# A minibinder against a Streptomyces Uma2 family endonuclease

The target was a Uma2 family endonuclease, or possibly one domain of it, from an unclassified Streptomyces.

Target sequence: MPIRPEYVEGTVIAPPRPDEHHNDGALELAFQFRTAGFRLVGMGNGYRAADKDGHTLGLLIPDFYVRRRKASELDEKYRRANKSWYPADMIALVGEITSSNHWADTGPKLRAYAAAGVPVYVLVDRHSRTAHCYTNPVLPDEDPTEAYYTDDTKVALGEPLPLPAPYPVLDTAPFLTD

Starting binder sequence: MSSDEDYLEELKQSLEAILEIMLERGGANREALRKIVENVFEAIEEFYDFSPEQKEELRKIKEEALELVEEVVSKQ

Folding the sequences together gives this model.
Amino acid sequence: MPIRPEYVEGTVIAPPRPDEHHNDGALELAFQFRTAGFRLVGMGNGYRAADKDGHTLGLLIPDFYVRRRKASELDEKYRRANKSWYPADMIALVGEITSSNHWADTGPKLRAYAAAGVPVYVLVDRHSRTAHCYTNPVLPDEDPTEAYYTDDTKVALGEPLPLPAPYPVLDTAPFLTD
Amino acid sequence: MSSDEDYLEELKQSLEAILEIMLERGGANREALRKIVENVFEAIEEFYDFSPEQKEELRKIKEEALELVEEVVSKQ
């Protein structure tokens, strides 16, 4: 089944064409977290990024994520009230691997994750052949369109990507065959 | 398990959520909103195989989304 359409910054992102390399890459990175002992790594959930006043910043389906917690009764009530979207505050780390819609991952999605306070944003950019670990989200003047991460650890694909403790160093060599 | 039925329900709810957000933002005209809905379903139907029953349910969800677009536009 395709992913659901996503929303961010006034734009609707249609479900992308299936991309075997993208999907294999997402599974590979999720497996690296699982092997390192992160049991709350997952794929497939949709998350609502919202501002402090409750306005929707994004309806996003990350390629992979590490959650802070399993969904509580409150998280499930939130999901029902928000038309099948979980609260983004469940996410400790979010991951995106670029496909045909790579403009969103480096712009509006990055801003939405930062504005929602997602602590770590891992981006595998198959177009620039780089991997990023973005940390320390900031929200200047409470303006989500100006949100960003103050730290960007960037490596060429094929090189190890350091992440903050307690996360493992990610092996990006699997992306060399893309 | 009915994972395909769960997807269709979640798709419907996602389209409703998106269209409500776009109503709150304002400024989108009928043609732009209809193109958004049509583009989503074109992608889904072009890139994925569905049973005849699923195709009929997709058609119903699409028509409901297009009706919501008309309601949104009429209130602007």

All structures were computed and nothing was measured, so every effect on binding should be read as a prediction.

## Around the target's N-terminal segment

Trial 1 introduced Glu10Arg and Ala17Pro into helix 1 of the starting binder, the first reference. Glu10 had formed salt bridges with target Arg4 and Arg79, and Ala17 had rested against target Lys83. Predicted engagement of the target waned sharply, and the variant could not be placed reliably. Charge repulsion, a helix disturbed by proline, or both may have been responsible.

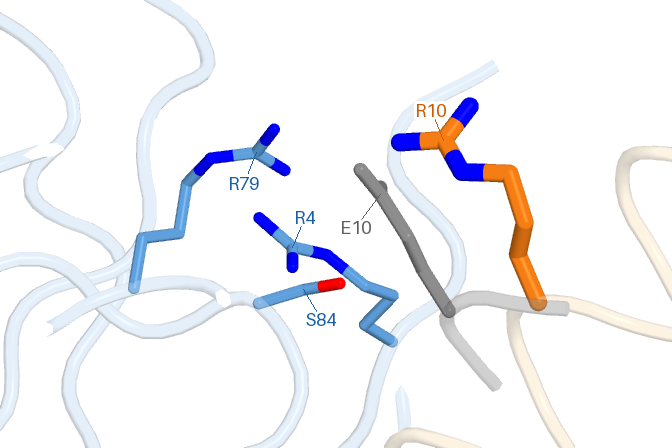
Glu10Arg near target Arg4, Arg79 and Ser84, with the old side chain gray, the new one orange and target residues blue. Each close-up shows one of several predicted models, with close polar atoms joined by dashes; only those that persist from model to model count as bonds in the text.

Trial 2 made Tyr7Ser in helix 1, where the binder's tyrosine had lain against target Met1 and Pro2. With this mutation, the binder was predicted to hold the target more firmly, and it became the reference. Ser7 only grazed target Met1 and Ile3, while binder Leu11 and Ile44 gained contact with that isoleucine. Removing the bulky ring may have let the target's N-terminus settle more comfortably.

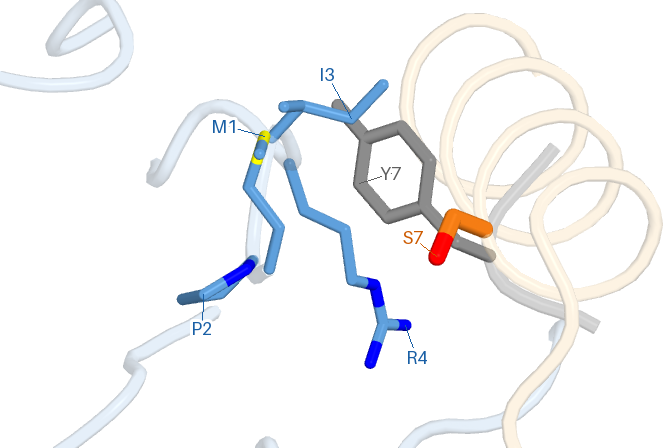
Binder Tyr7Ser beside target Met1, Pro2, Ile3 and Arg4.

Trial 3 paired Glu10Asp with Val40Leu in helix 2. Glu10 had touched target Arg4, and Val40 target Pro5. This form gripped the target less tightly in the model. Both contacts survived, and Leu40 also reached target Ala14. The shorter acid or the larger hydrophobic group may have fitted poorly, but their effects could not be separated.

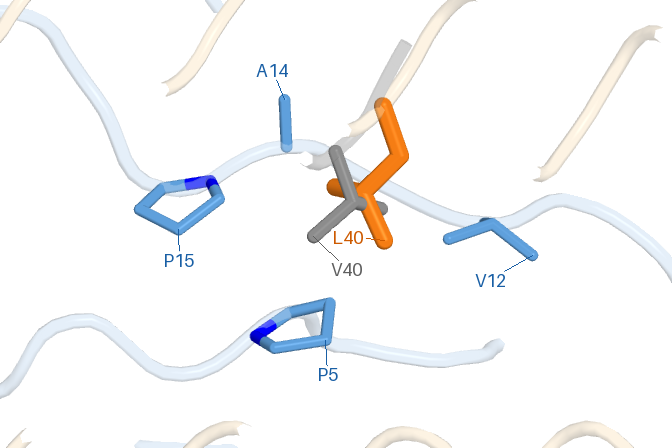
Val40Leu among target Pro5, Val12, Ala14 and Pro15.

Trial 4 tested Glu10Gly alone, removing the side chain that had leaned on target Arg4. The variant was predicted to bind less tightly than the reference. Gly10 made a backbone hydrogen bond to that arginine, which apparently did not make up for the lost charge and glycine's poor helix propensity.

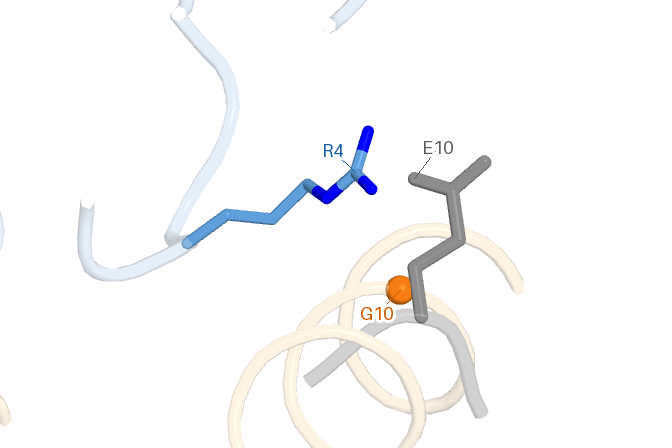
Glu10Gly next to target Arg4.

## The target's basic side chains and their neighbours

Trial 5 made Glu46Gln in helix 2, neutralizing a salt-bridge partner of target Arg17. Computed engagement persisted essentially unchanged, and the reference was kept. Gln46 only brushed the arginine, suggesting that this ion pair had contributed little.

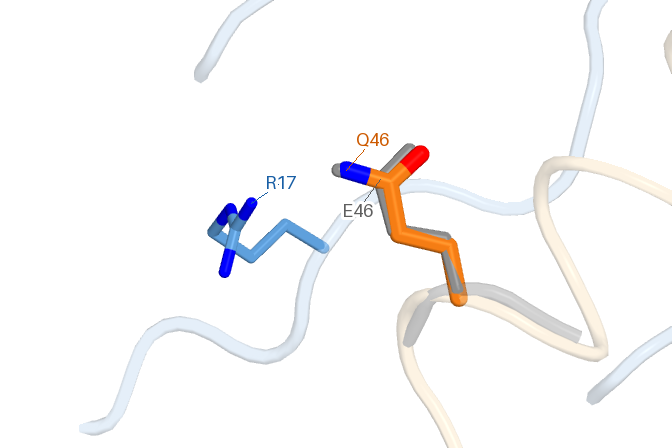
Glu46Gln next to target Arg17.

Trial 6 made Glu20Lys in helix 1, where the glutamate had formed a salt bridge with target Lys83. With Glu20Lys, the modelled binder held the target less firmly. Lys20 found no lasting partner, probably because repulsion had replaced attraction.

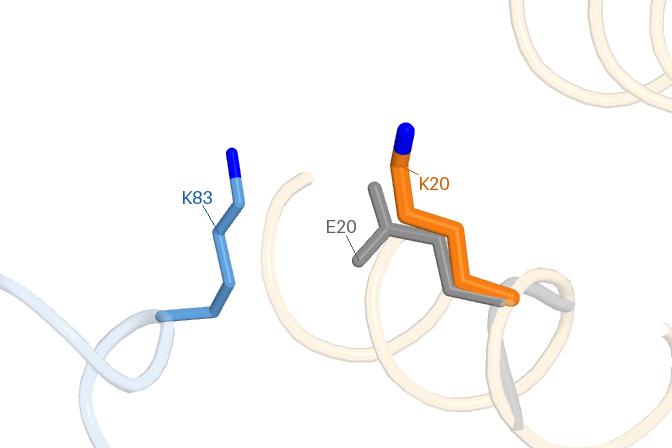
Glu20Lys near target Lys83.

Trial 7 combined Ser14Asp and Glu16Arg in helix 1. Ser14 had hydrogen-bonded to target Arg4 and touched target Pro5, while Glu16 had paired with target Lys83. This form was predicted to grip far less tightly. Asp14 gained a salt bridge to target Arg4 and met target Trp85, whereas Arg16 lay against target Lys83 without an ion pair. The new bridge seemingly could not offset the like charges, a poor fit at position 14, or both.

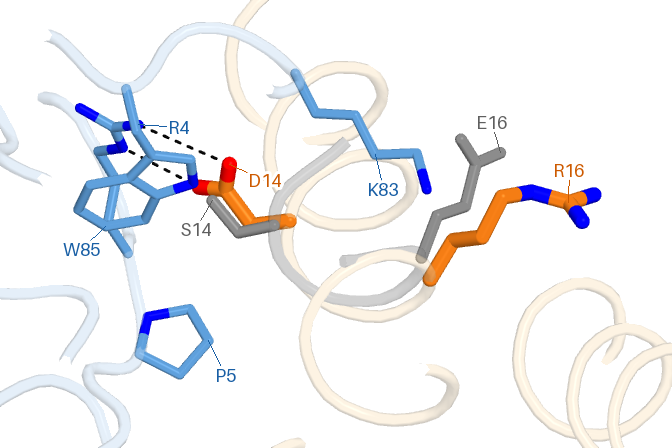
Ser14Asp and Glu16Arg with target Arg4, Pro5, Lys83 and Trp85.

Trial 8 joined Glu10Gly to Met22Glu, farther along helix 1. Glu10 had contacted target Arg4, and Met22 had skimmed target Tyr7 and Gly10. The variant was computed to bind far less tightly than the reference. Binder Gly10 scarcely reached the arginine, and Glu22 hydrogen-bonded to target Tyr7. Since Glu10Gly alone had cost less, Met22Glu appeared to add harm here, perhaps because the carboxylate had to shed water.

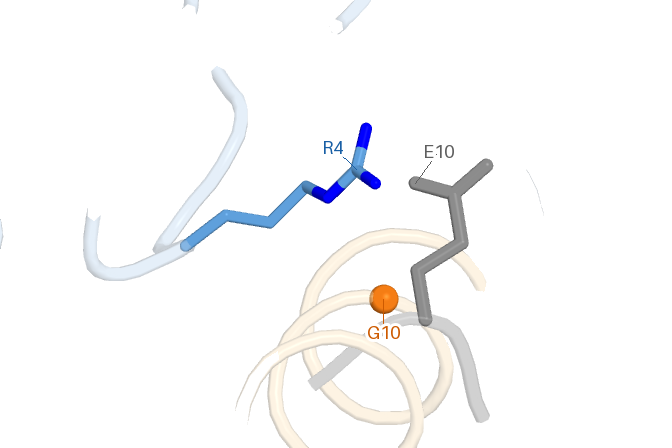
Binder Glu10Gly beside target Arg4.

Trial 9 enlarged two alanines through Ala17Val and Ala43Ile. Ala17 had met target Lys83, and Ala43 in helix 2 had lightly touched target Ala14 and Pro15. Predicted engagement waned greatly. Val17 added contact with target Leu59 and Ile43 remained marginal, while binder Ile18 and Ile44 lost target Val12 and Ile3, respectively. Either branched side chain may have displaced neighbouring packing.

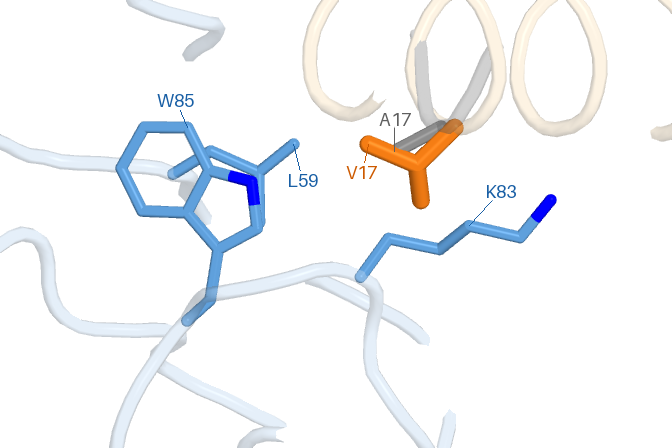
Ala17Val among target Leu59, Lys83 and Trp85.

## The target loops facing the helices

Trial 10 brought together Arg25Glu, Gly26Arg, Phe47Asn and Leu68Tyr. Arg25 had grazed target Tyr7, Glu9 and Gly10, and Phe47 in helix 2 had covered target Pro16, Arg17 and Pro18. Gly26 in helix 1 and Leu68 in helix 3 had lacked stable partners. With these mutations, the binder was predicted to hold the target more firmly, and all four joined Tyr7Ser in the reference.

Glu25 met target His55 and hydrogen-bonded to the backbone of target Thr56. Arg26 bonded to target Tyr7 and Asn47 to the backbone of target Pro15, while Tyr68 just reached target Lys83. The added hydrogen bonds plausibly helped, although no single mutation could be credited.

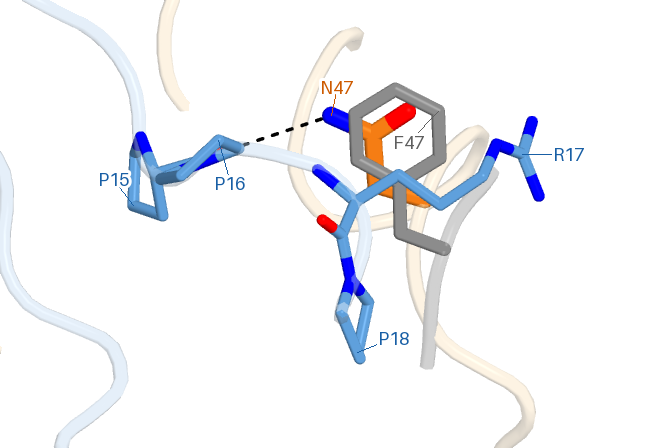
Phe47Asn along target Pro15, Pro16, Arg17 and Pro18.

Trial 11 combined Ala17Pro, at the contact with target Lys83, and Asn47Gly, at the hydrogen bond to target Pro15. This form gripped less tightly in the model. Pro17 still touched the lysine, but Gly47 lost the bond and only skimmed target Arg17 and Pro18. Both replacements tend to destabilize helices, which may have compounded that loss.

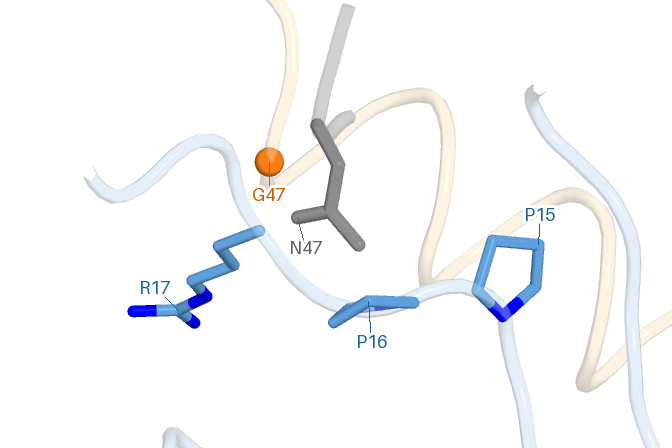
Asn47Gly beside target Pro15, Pro16 and Arg17.

Trial 12 made Leu11Lys in helix 1 together with Tyr68Phe. Leu11 had lightly touched target Ile3, Arg4 and Pro5, and Tyr68 had grazed target Lys83. The variant was expected to bind far less tightly than the reference. Lys11 contacted target Met1 and Ile3 and hydrogen-bonded to the former's backbone, while Phe68 stayed peripheral. These contacts did not explain so large a loss.

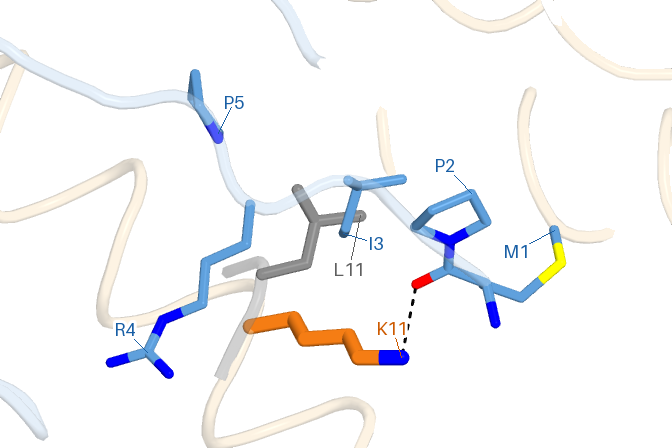
Leu11Lys along target residues Met1 to Pro5.

Trial 13 paired Ser14Glu with Glu25Asp. Ser14 had bonded to target Arg4 beside target Pro5 and Trp85, and Glu25 had engaged target His55 and Thr56. Modelled engagement waned steeply. Glu14 formed a salt bridge with target Arg4, but binder Glu10 lost its packing there and its bridge to target Arg79, and Asp25 hardly reached its partners. As in trial 7, an acid at position 14 accompanied a large loss, suggesting, without isolating, a preference for a small neutral residue.

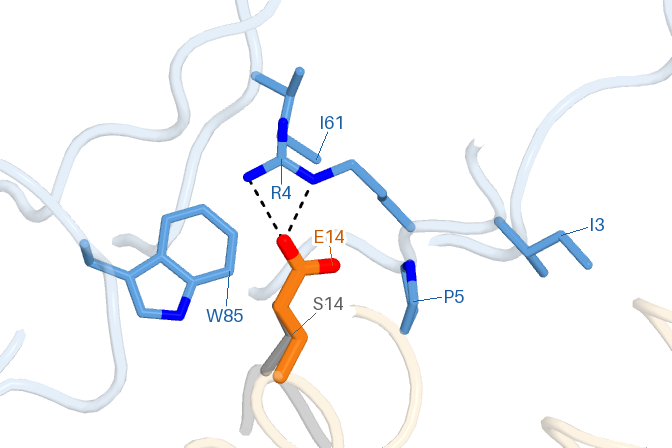
Ser14Glu among target Ile3, Arg4, Pro5, Ile61 and Trp85.

## The packing surfaces around target Tyr7, Pro16 and Lys83

Trial 14 introduced Gln13Leu and Ile21Val into helix 1. Gln13 had touched target Lys83 and hydrogen-bonded to target Ser84, and Ile21 had contacted target Tyr7, Thr56 and Leu59. With both mutations, the binder was predicted to hold the target more firmly, and it became the reference. Leu13 lay against target Lys83 and Ser84, Val21 gave up target Leu59, and binder Ser14 gained a hydrogen bond to target Ser84. Together, the changes may have seated the helix better against that loop.

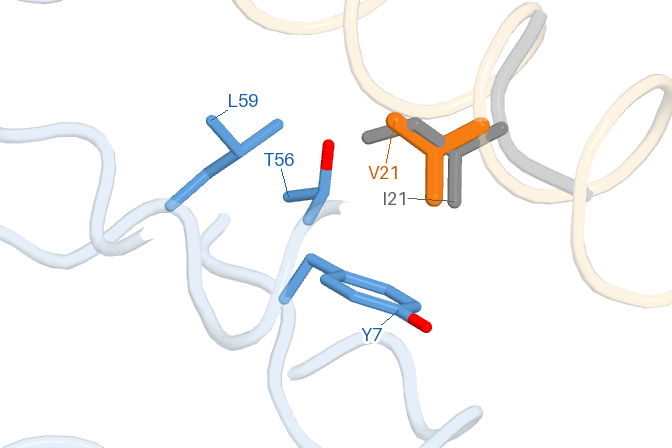
Ile21Val among target Tyr7, Thr56 and Leu59.

Trial 15 combined Met22Glu with Tyr48Phe in the loop after helix 2. Met22 had by then rested against target Tyr7, Gly10 and Val12. Tyr48 had contacted target Ile3, Pro15, Pro16 and Pro18, hydrogen-bonding to the backbone of target Pro16. This form was computed to grip less tightly. Phe48 kept the packing without the bond, and Glu22 bonded to target Tyr7 but lost the methionine's other partners. Either loss could have mattered.

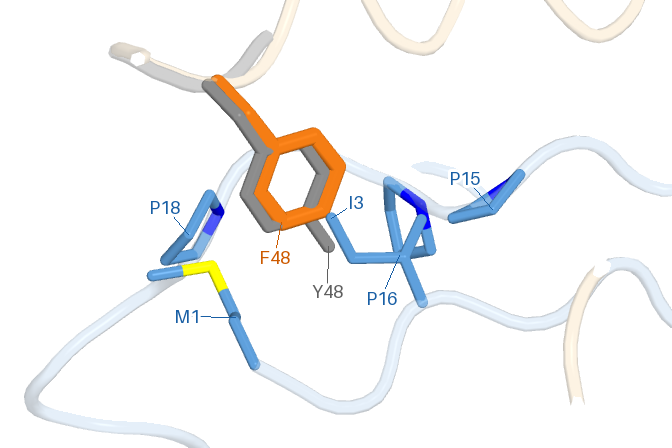
Tyr48Phe with target Met1, Ile3, Pro15, Pro16 and Pro18.

Trial 16 made Glu10Gly, Met22Glu, Lys35Glu and Glu57Met. Glu10 had bridged target Arg4 and Arg79, and Met22 had covered the patch around target Tyr7. Lys35 in helix 2 and Glu57 in helix 3 had made no persistent target contact. The variant was predicted to bind less tightly than the reference. Binder Gly10 lost both salt bridges, Glu22 again traded packing for a hydrogen bond, and the other two positions stayed unengaged. The lost interactions probably accounted for the decline, but not for its being milder than in trial 8.

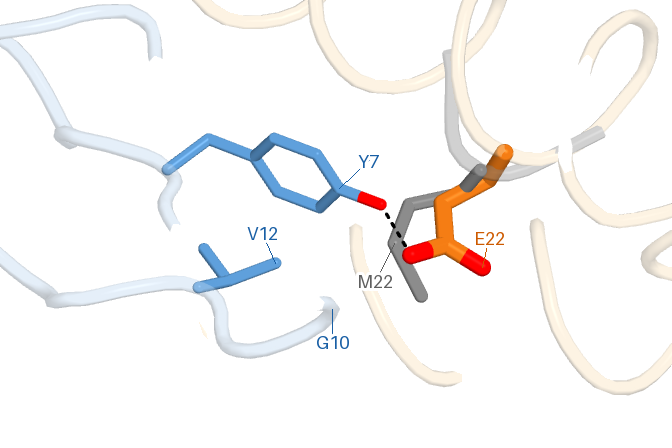
Met22Glu beside target Tyr7, Gly10 and Val12.

Trial 17 combined Leu13His, Ile18Arg, Val21Ile and Glu46Gln. Leu13 had touched target Lys83 and Ser84, and Ile18 in helix 1 had nestled among target Pro5, Glu6, Tyr7 and Val12. Val21 had met target Tyr7 and Thr56, and Glu46 had brushed target Arg17. Predicted engagement fell drastically, and no dependable binding arrangement emerged. Because Ile21 and Gln46 had been tolerated earlier, suspicion fell on the charged Arg18 in a largely nonpolar site, though His13 may have contributed.

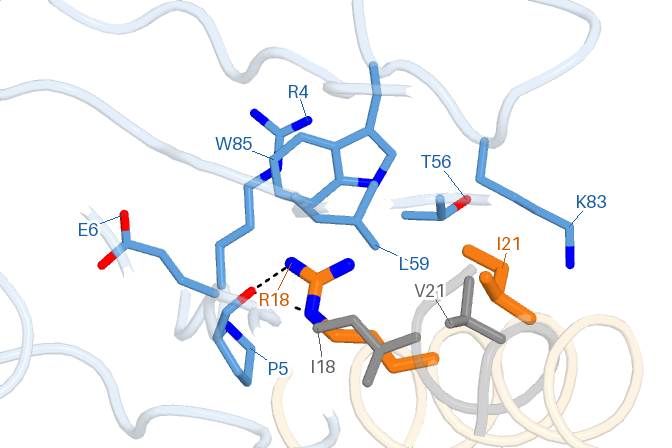
Ile18Arg and Val21Ile with target Arg4, Pro5, Glu6, Thr56, Leu59, Lys83 and Trp85.

## The interface as a whole

The best design was that of trial 14, predicted to bind far more tightly than the start. It carried Tyr7Ser, Gln13Leu, Ile21Val, Arg25Glu, Gly26Arg, Phe47Asn and Leu68Tyr, and its interface was modelled with confidence.

Final binder sequence: MSSDEDSLEELKLSLEAILEVMLEERGANREALRKIVENVFEAIEENYDFSPEQKEELRKIKEEALEYVEEVVSKQ

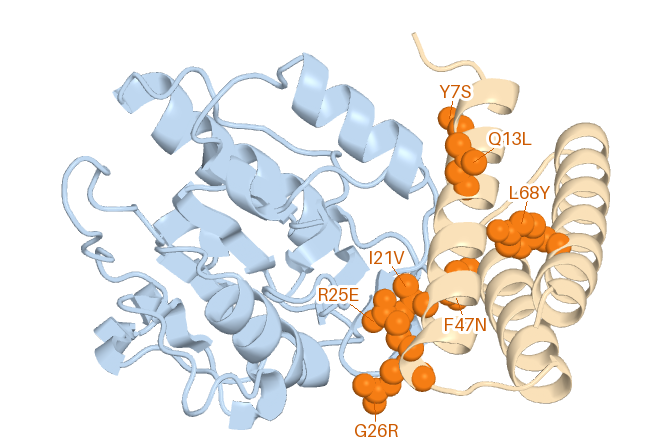
The final complex, with the target pale blue, the binder pale orange and side chains that differ from the start shown as orange spheres.

Along binder helix 1, the predictions favored glutamates at position 10, facing target Arg4 and Arg79, and at 16 and 20, facing target Lys83. They also favored serine at 7 and 14, alanine at 17, and nonpolar residues at 13, 18, 21 and 22, the last three gathered around target Tyr7. Elsewhere in the best model, binder Ile36, Val40, Ile44 and Phe50 supplied nonpolar packing, while Glu25, Asn47 and Tyr48 offered side chains able to hydrogen-bond to the target's backbone.

The predictions disfavored designs with positive charge opposite the target's basic residues, charged groups at binder positions 11, 14, 18 or 22, extra bulk at 17, 40 or 43, or new glycines and prolines in the contacting helices. Most of these preferences rested on combined mutations. The firmest, each drawn from a single change, were for serine over tyrosine at 7, glutamate over glycine at 10, and glutamate over lysine at 20.